# Shaping a nanobody against an MGMT family protein

Our target is an MGMT family protein from Neisseriales bacteria. The site we are looking at combines a helical surface with neighbouring loops.

Here is the target: MVSAATIKEAVYLVVAAIPSGHVMTYGDIAAMAGWPGRARMVGQLLGSLPEDTQLPWWRVVNAGRTISRRGLTGHDDLQRLILVEEGVTFETNHKIPLRYFYRPASVG

And here is our starting nanobody: QVQLQESGGGLVQPGGSLRLSCAASGDISKFHLLGWYRQSPGKQRELVATIRKGGSTNHVYSVKGRFTISRENAKNAWYLQMNSLKPEDTGVYYCHAGSRRVPDSWGQGTQVTVSS

Backbone model:
Amino acid sequence: MVSAATIKEAVYLVVAAIPSGHVMTYGDIAAMAGWPGRARMVGQLLGSLPEDTQLPWWRVVNAGRTISRRGLTGHDDLQRLILVEEGVTFETNHKIPLRYFYRPASVG
Amino acid sequence: QVQLQESGGGLVQPGGSLRLSCAASGDISKFHLLGWYRQSPGKQRELVATIRKGGSTNHVYSVKGRFTISRENAKNAWYLQMNSLKPEDTGVYYCHAGSRRVPDSWGQGTQVTVSS
Repeated sequence: MVSAATIKEAVYLVVAAIPSGHVMTYGDIAAMAGWPGRARMVGQLLGSLPEDTQLPWWRVVNAGRTISRRGLTGHDDLQRLILVEEGVTFETNHKIPLRYFYRPASVG
Repeated sequence: QVQLQESGGGLVQPGGSLRLSCAASGDISKFHLLGWYRQSPGKQRELVATIRKGGSTNHVYSVKGRFTISRENAKNAWYLQMNSLKPEDTGVYYCHAGSRRVPDSWGQGTQVTVSS
């Protein structure tokens, strides 16, 4: 049986590894952390981060390749602004092109 | 409930400067995000600049190098210094305070008009 602290640590390590200018979905993070199908859990863990966190939460997006609507306008706008500053270009339909999606290196 | 009030708007010629101020009626320490938005005629309100609780700032590309956001925690206030103003900067400017735990707070807006 795996503790909640172990799950949280695994998720945070995956998120911390996302490079600037790249994004991952909540579902991909969950699967990478060893918990496929647990995208909502990832969202809850990221939502509990301290307000002054340095973890790059802004690099996590929904499966539709858009910024998740959280009902907090300032947070959504900040996420978009930081991603644009990192070099992400949003399509006119507000989707992030697949070329920005991080695929962790495989054993070579 | 924290109330926000903008000041410092007005009419200015292109190339001129204005300094906007936002005064909060209460403690702003619960907000991790302070900012300025603007609404140009016929457009939706858009983010201009933001400053986080730790002091990090972000500015939209169209104002970088010209606008600077700052804060004064002791006065429960934050500012937008606007230099090298252009006609396309014309609009109503709103101050904004946000947090992941409380609803966003907004000012009523101050008009900035850049015209000869």

We number sequentially along each chain, without an antibody numbering scheme. Every structure and outcome here is computed, and nothing has been measured in a lab. Each trial changes the parent sequence, meaning the best design so far, and only improvements carry forward.

## Glycine in place of His32

When we put glycine in place of His32 in CDR1, binding is predicted to strengthen. The histidine rests against target Glu51, which glycine only grazes, and binder Val60 now meets target Leu81. Removing the side chain may let the nanobody settle more comfortably. We keep the glycine.

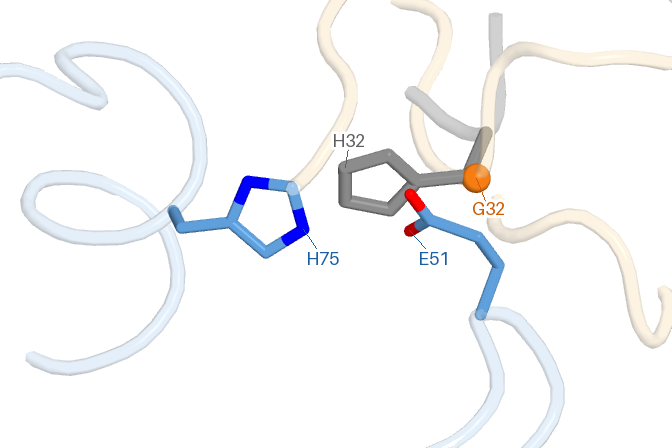
Glycine in place of His32 near target Glu51 and His75, with the old side chain gray, the new residue orange and target residues blue. Throughout, dashed lines are the polar contacts of just the one model drawn; a bond that most other predictions lack is treated as absent in the text.

## Glycine in place of Arg52

Glycine in place of Arg52 in CDR2 appears to impair predicted binding. Arginine lies against target Leu78, whereas glycine finds no lasting partner, and binder Asn58 loses its hydrogen bond to target Glu85. The long side chain probably both covers the leucine and steadies its own loop. Arginine stays.

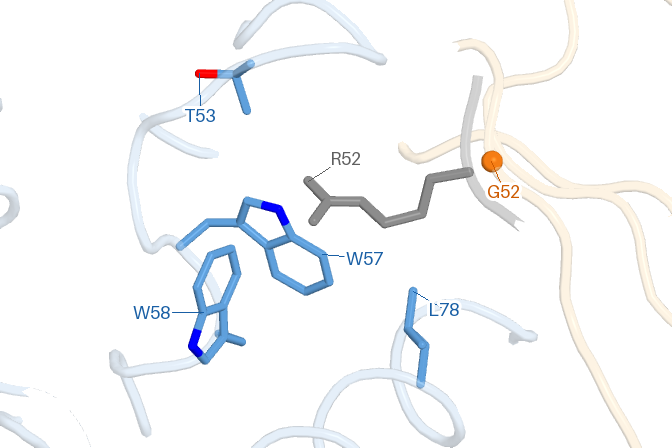
Glycine in place of Arg52, with target Thr53, Trp57, Trp58 and Leu78.

## Leucine in place of Gly98

The sequence containing leucine in place of Gly98, in CDR3, is predicted to bind far more loosely. Glycine just brushes target His75. With leucine, the complex cannot be modelled reliably, so we have no contacts to compare. Perhaps there is no room for that bulk. We retain glycine.

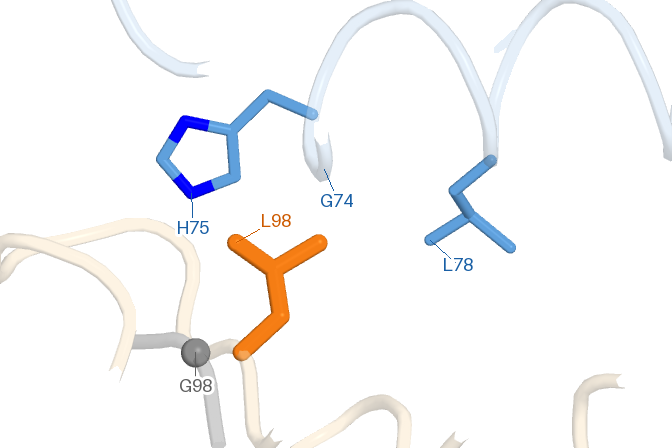
Leucine in place of Gly98, with target Gly74, His75 and Leu78.

## Lysine in place of Arg100

With lysine in place of Arg100 in CDR3, predicted binding should stay about the same. Both residues touch target Glu51 and hydrogen-bond to it through their own backbone. Lysine gives up target His75 but bonds to the backbone of target Leu49, while binder Val60 leaves target Leu81. These shifts may cancel out, and the parent sequence stands.

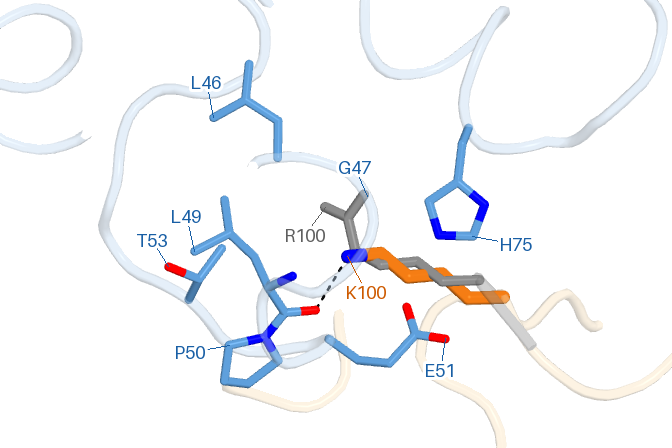
Lysine in place of Arg100, with target residues including Leu49, Glu51 and His75.

## Leucine in place of Ser99

Leucine in place of Ser99 in CDR3 appears to have little effect on modelled binding. Serine's hydrogen bond to target Glu51 gives way to simple packing against the same residue, apparently an even trade. We stay with serine.

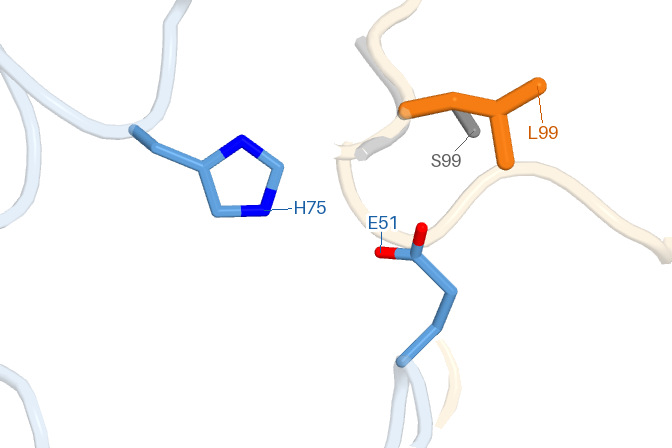
Leucine in place of Ser99, with target Glu51 and His75.

## Serine in place of Asn58

The sequence containing serine in place of Asn58, in CDR2, is expected to bind more loosely. Asparagine touches target Leu78 and Leu81 and hydrogen-bonds to Glu85. Serine holds only Leu81, presumably because it is too short to span this helical surface. We set it aside.

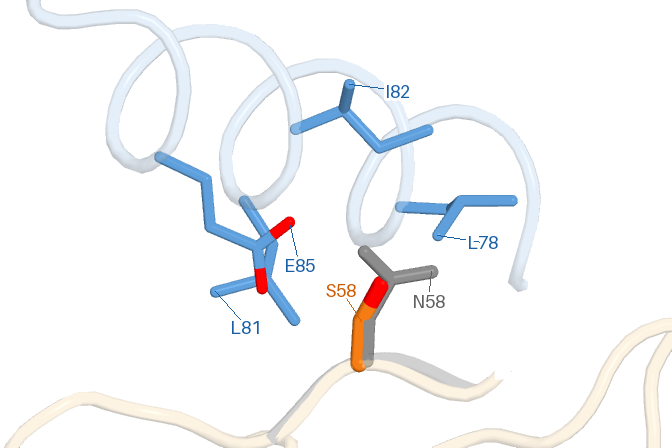
Serine in place of Asn58, with target Leu78, Leu81, Ile82 and Glu85.

## Phenylalanine in place of Leu33

When we put phenylalanine in place of Leu33 in CDR1, binding is predicted to strengthen. Both sit against target Gly74, His75 and Leu78, but a broad, flat ring may cover that patch better, especially where glycine leaves the backbone exposed.

Elsewhere, binder Arg52 reaches target Ile82, and binder Arg100 and Arg101 gain hydrogen bonds to the target backbone at Leu46 and Leu49, respectively. Binder Asn58 loses touch with target Leu78. Phenylalanine joins the parent sequence.

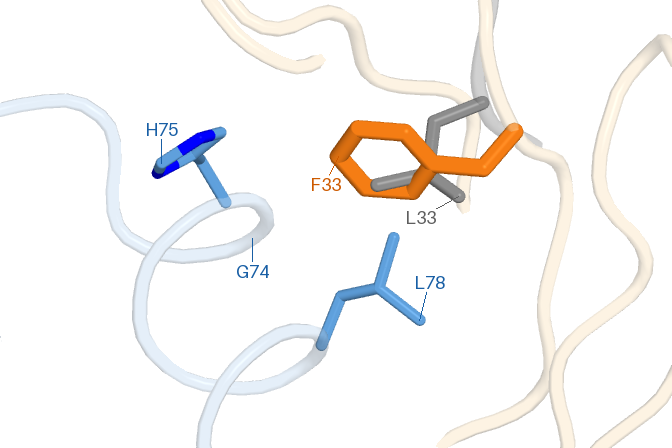
Phenylalanine in place of Leu33, with target Gly74, His75 and Leu78.

## Isoleucine in place of Val102

Isoleucine in place of Val102 in CDR3 appears to leave predicted binding much as it is. Either residue only skims target Leu72, so the extra carbon probably has little to press against. Valine remains.

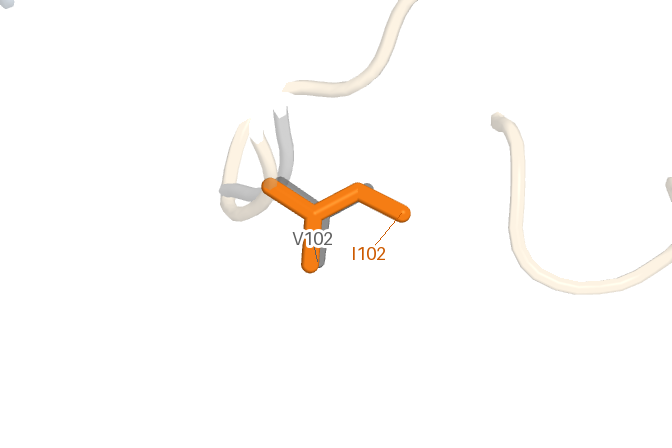
Isoleucine in place of Val102, with no target residue near enough to draw.

## Tryptophan in place of Gly32

The sequence containing tryptophan in place of Gly32, in CDR1, is predicted to bind more loosely. Where glycine hardly reaches target Glu51, tryptophan contacts Glu51, Trp57 and His75. But look at the neighbours: binder Arg52 leaves target Ile82, binder Lys53 leaves target Asp52, and binder Arg100 loses its bond to the backbone of target Leu46. The local gain seems to cost us the wider fit, so glycine stays.

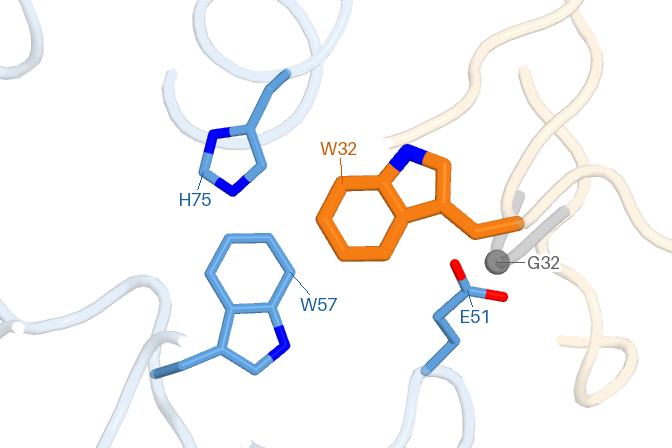
Tryptophan in place of Gly32, with target Glu51, Trp57 and His75.

## Histidine in place of Asn58

With histidine in place of Asn58 in CDR2, modelled binding should strengthen. Histidine preserves asparagine's contacts with target Leu81 and Glu85, including the hydrogen bond, and adds Leu78 and Ile82. A ring with polar nitrogens plausibly suits this mix of greasy and acidic residues.

Meanwhile, binder Arg52 trades target Ile82 for a hydrogen bond to the backbone of target Thr53, and binder Lys64 loses its salt bridge to target Glu85. We carry histidine forward.

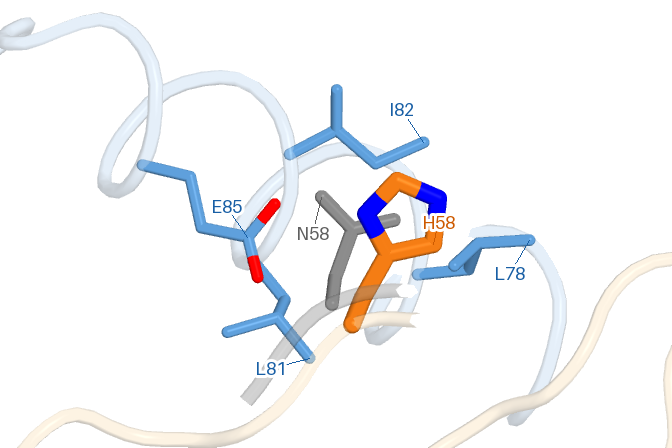
Histidine in place of Asn58, with target Leu78, Leu81, Ile82 and Glu85.

## Glutamine in place of Gly32

Glutamine in place of Gly32 in CDR1 appears to impair predicted binding. It presses against target Glu51, which glycine scarcely meets, while binder Arg100 loses its packing against target Leu49 and its hydrogen bonds to the backbone of Leu49 and Pro50. Even a flexible, polar side chain seems to disturb the fit. We keep glycine.

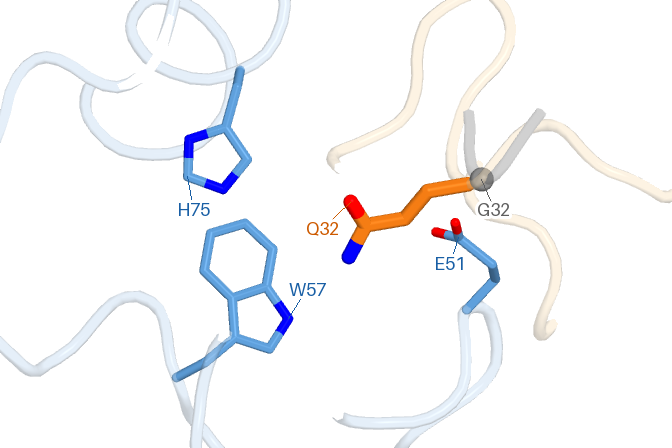
Glutamine in place of Gly32, with target Glu51, Trp57 and His75.

## Arginine in place of Lys53

The sequence containing arginine in place of Lys53, in CDR2, is expected to bind about as tightly as the parent sequence. Lysine touches target Asp52, and arginine also reaches Glu51. Both offer this acidic loop a positive charge, which may explain the tie. Lysine remains.

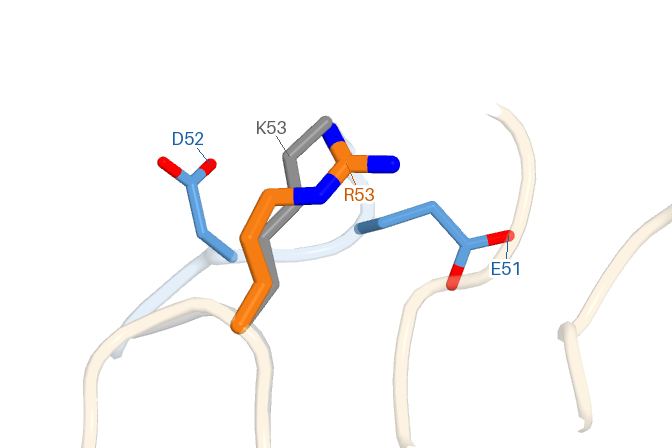
Arginine in place of Lys53, with target Glu51 and Asp52.

## Aspartate in place of Gly54

When we put aspartate in place of Gly54 in CDR2, binding is predicted to hold roughly steady. Glycine grazes target Asp52, whereas aspartate hydrogen-bonds to target Gln54, and binder Arg52 picks up target Trp58. The new bond may merely replace one with water. We leave this change behind.

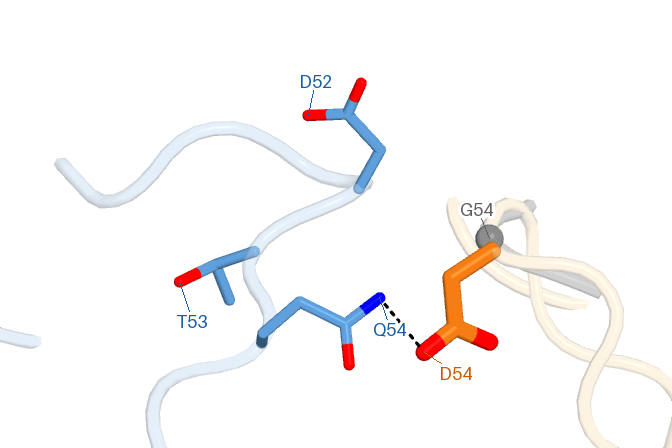
Aspartate in place of Gly54, with target Asp52, Thr53 and Gln54.

## Lysine in place of Gly32

Lysine in place of Gly32 in CDR1 appears to impair predicted binding severely. It meets target Glu51 more fully than glycine does, but no salt bridge appears despite their opposite charges. Binder Arg100 and Arg101 lose hydrogen bonds to the target backbone at Pro50 and Leu49, respectively, suggesting a disturbed grip on that loop. Glycine stays.

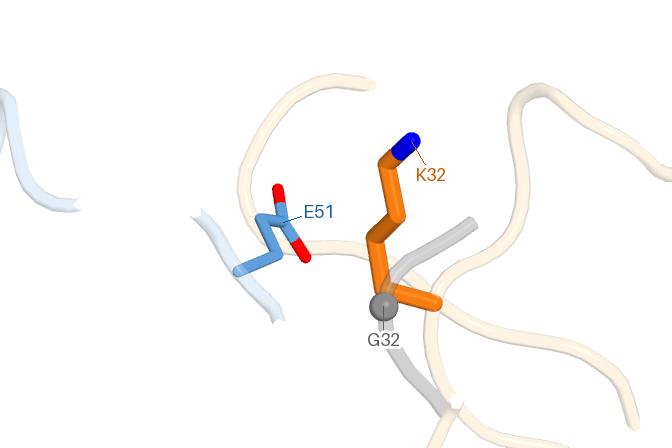
Lysine in place of Gly32, with target Glu51.

## Arginine in place of Ser56

The sequence containing arginine in place of Ser56, in CDR2, is predicted to bind with much the same tightness. Neither residue makes a lasting contact with the target, which probably explains why. Binder Arg52 exchanges its bond to the backbone of target Thr53 for contact with target Trp58 and Ile82. We retain serine.

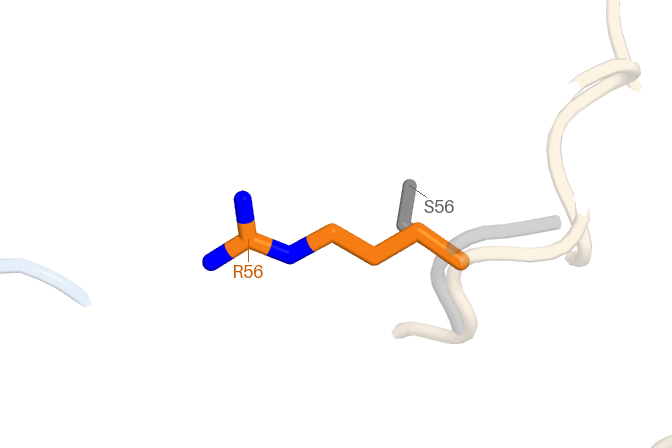
Arginine in place of Ser56, with no target residue near enough to draw.

## Glutamate in place of His59

With glutamate in place of His59 in CDR2, computed binding should persist largely unchanged. Both hydrogen-bond to target Glu85 through their own backbone, so the side chain may matter little. Glutamate does bring a like charge close to Glu85, without evident cost. Histidine remains.

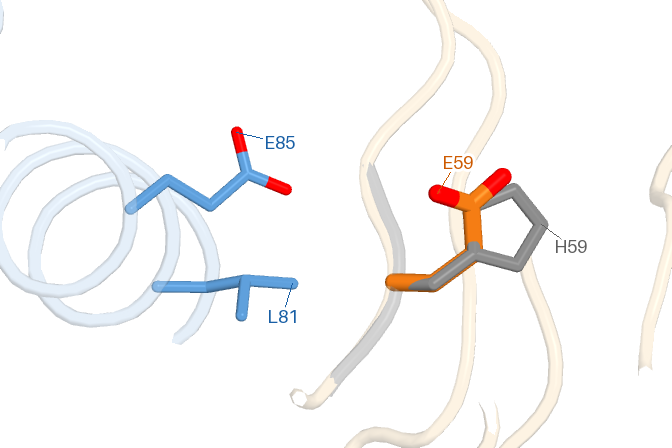
Glutamate in place of His59, with target Leu81 and Glu85.

## What this target wants from a binder

Our best design combines glycine in place of His32, phenylalanine in place of Leu33 and histidine in place of Asn58. It is predicted to bind far better than the starting nanobody, with a confidently modelled interface.

Here is its sequence: QVQLQESGGGLVQPGGSLRLSCAASGDISKFGFLGWYRQSPGKQRELVATIRKGGSTHHVYSVKGRFTISRENAKNAWYLQMNSLKPEDTGVYYCHAGSRRVPDSWGQGTQVTVSS

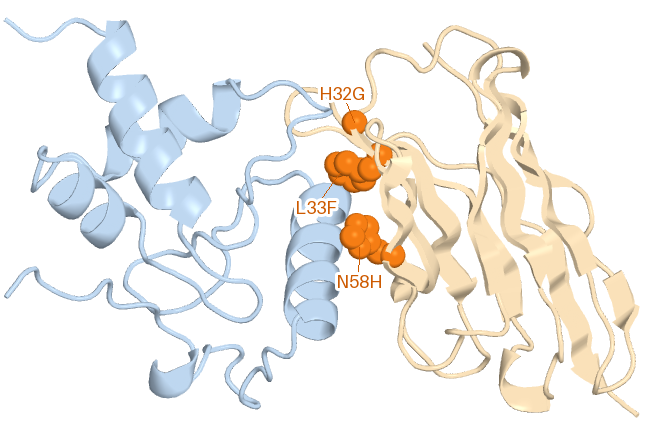
The whole final complex, with the target pale blue, the binder pale orange and side chains that differ from the start as orange spheres.

Against the target's helical surface, the predictions favor rings: binder Phe33 over target Gly74, His75 and Leu78, and binder His58 across Leu78, Leu81 and Ile82, with a hydrogen bond to Glu85. They also favor keeping the long binder Arg52 beside target Leu78.

Along the target loop from Gly47 to Glu51, binder Arg100 and Arg101 supply positive charge and hydrogen bonds to the backbone, with lysine tolerated at 100. Binder Tyr37 and Leu47 meet target Asp77, and binder Asp104 bonds to the backbone of target Gly74, although no trial tests these residues or Arg101.

Conservative changes at binder positions 53 and 102, or added charges at 54, 56 and 59, bring no predicted gain. The predictions argue against shortening binder residues 52 or 58, putting leucine at 98, or adding bulk at 32. At 32 they favor glycine over every alternative tried, even though each of those touches the target more.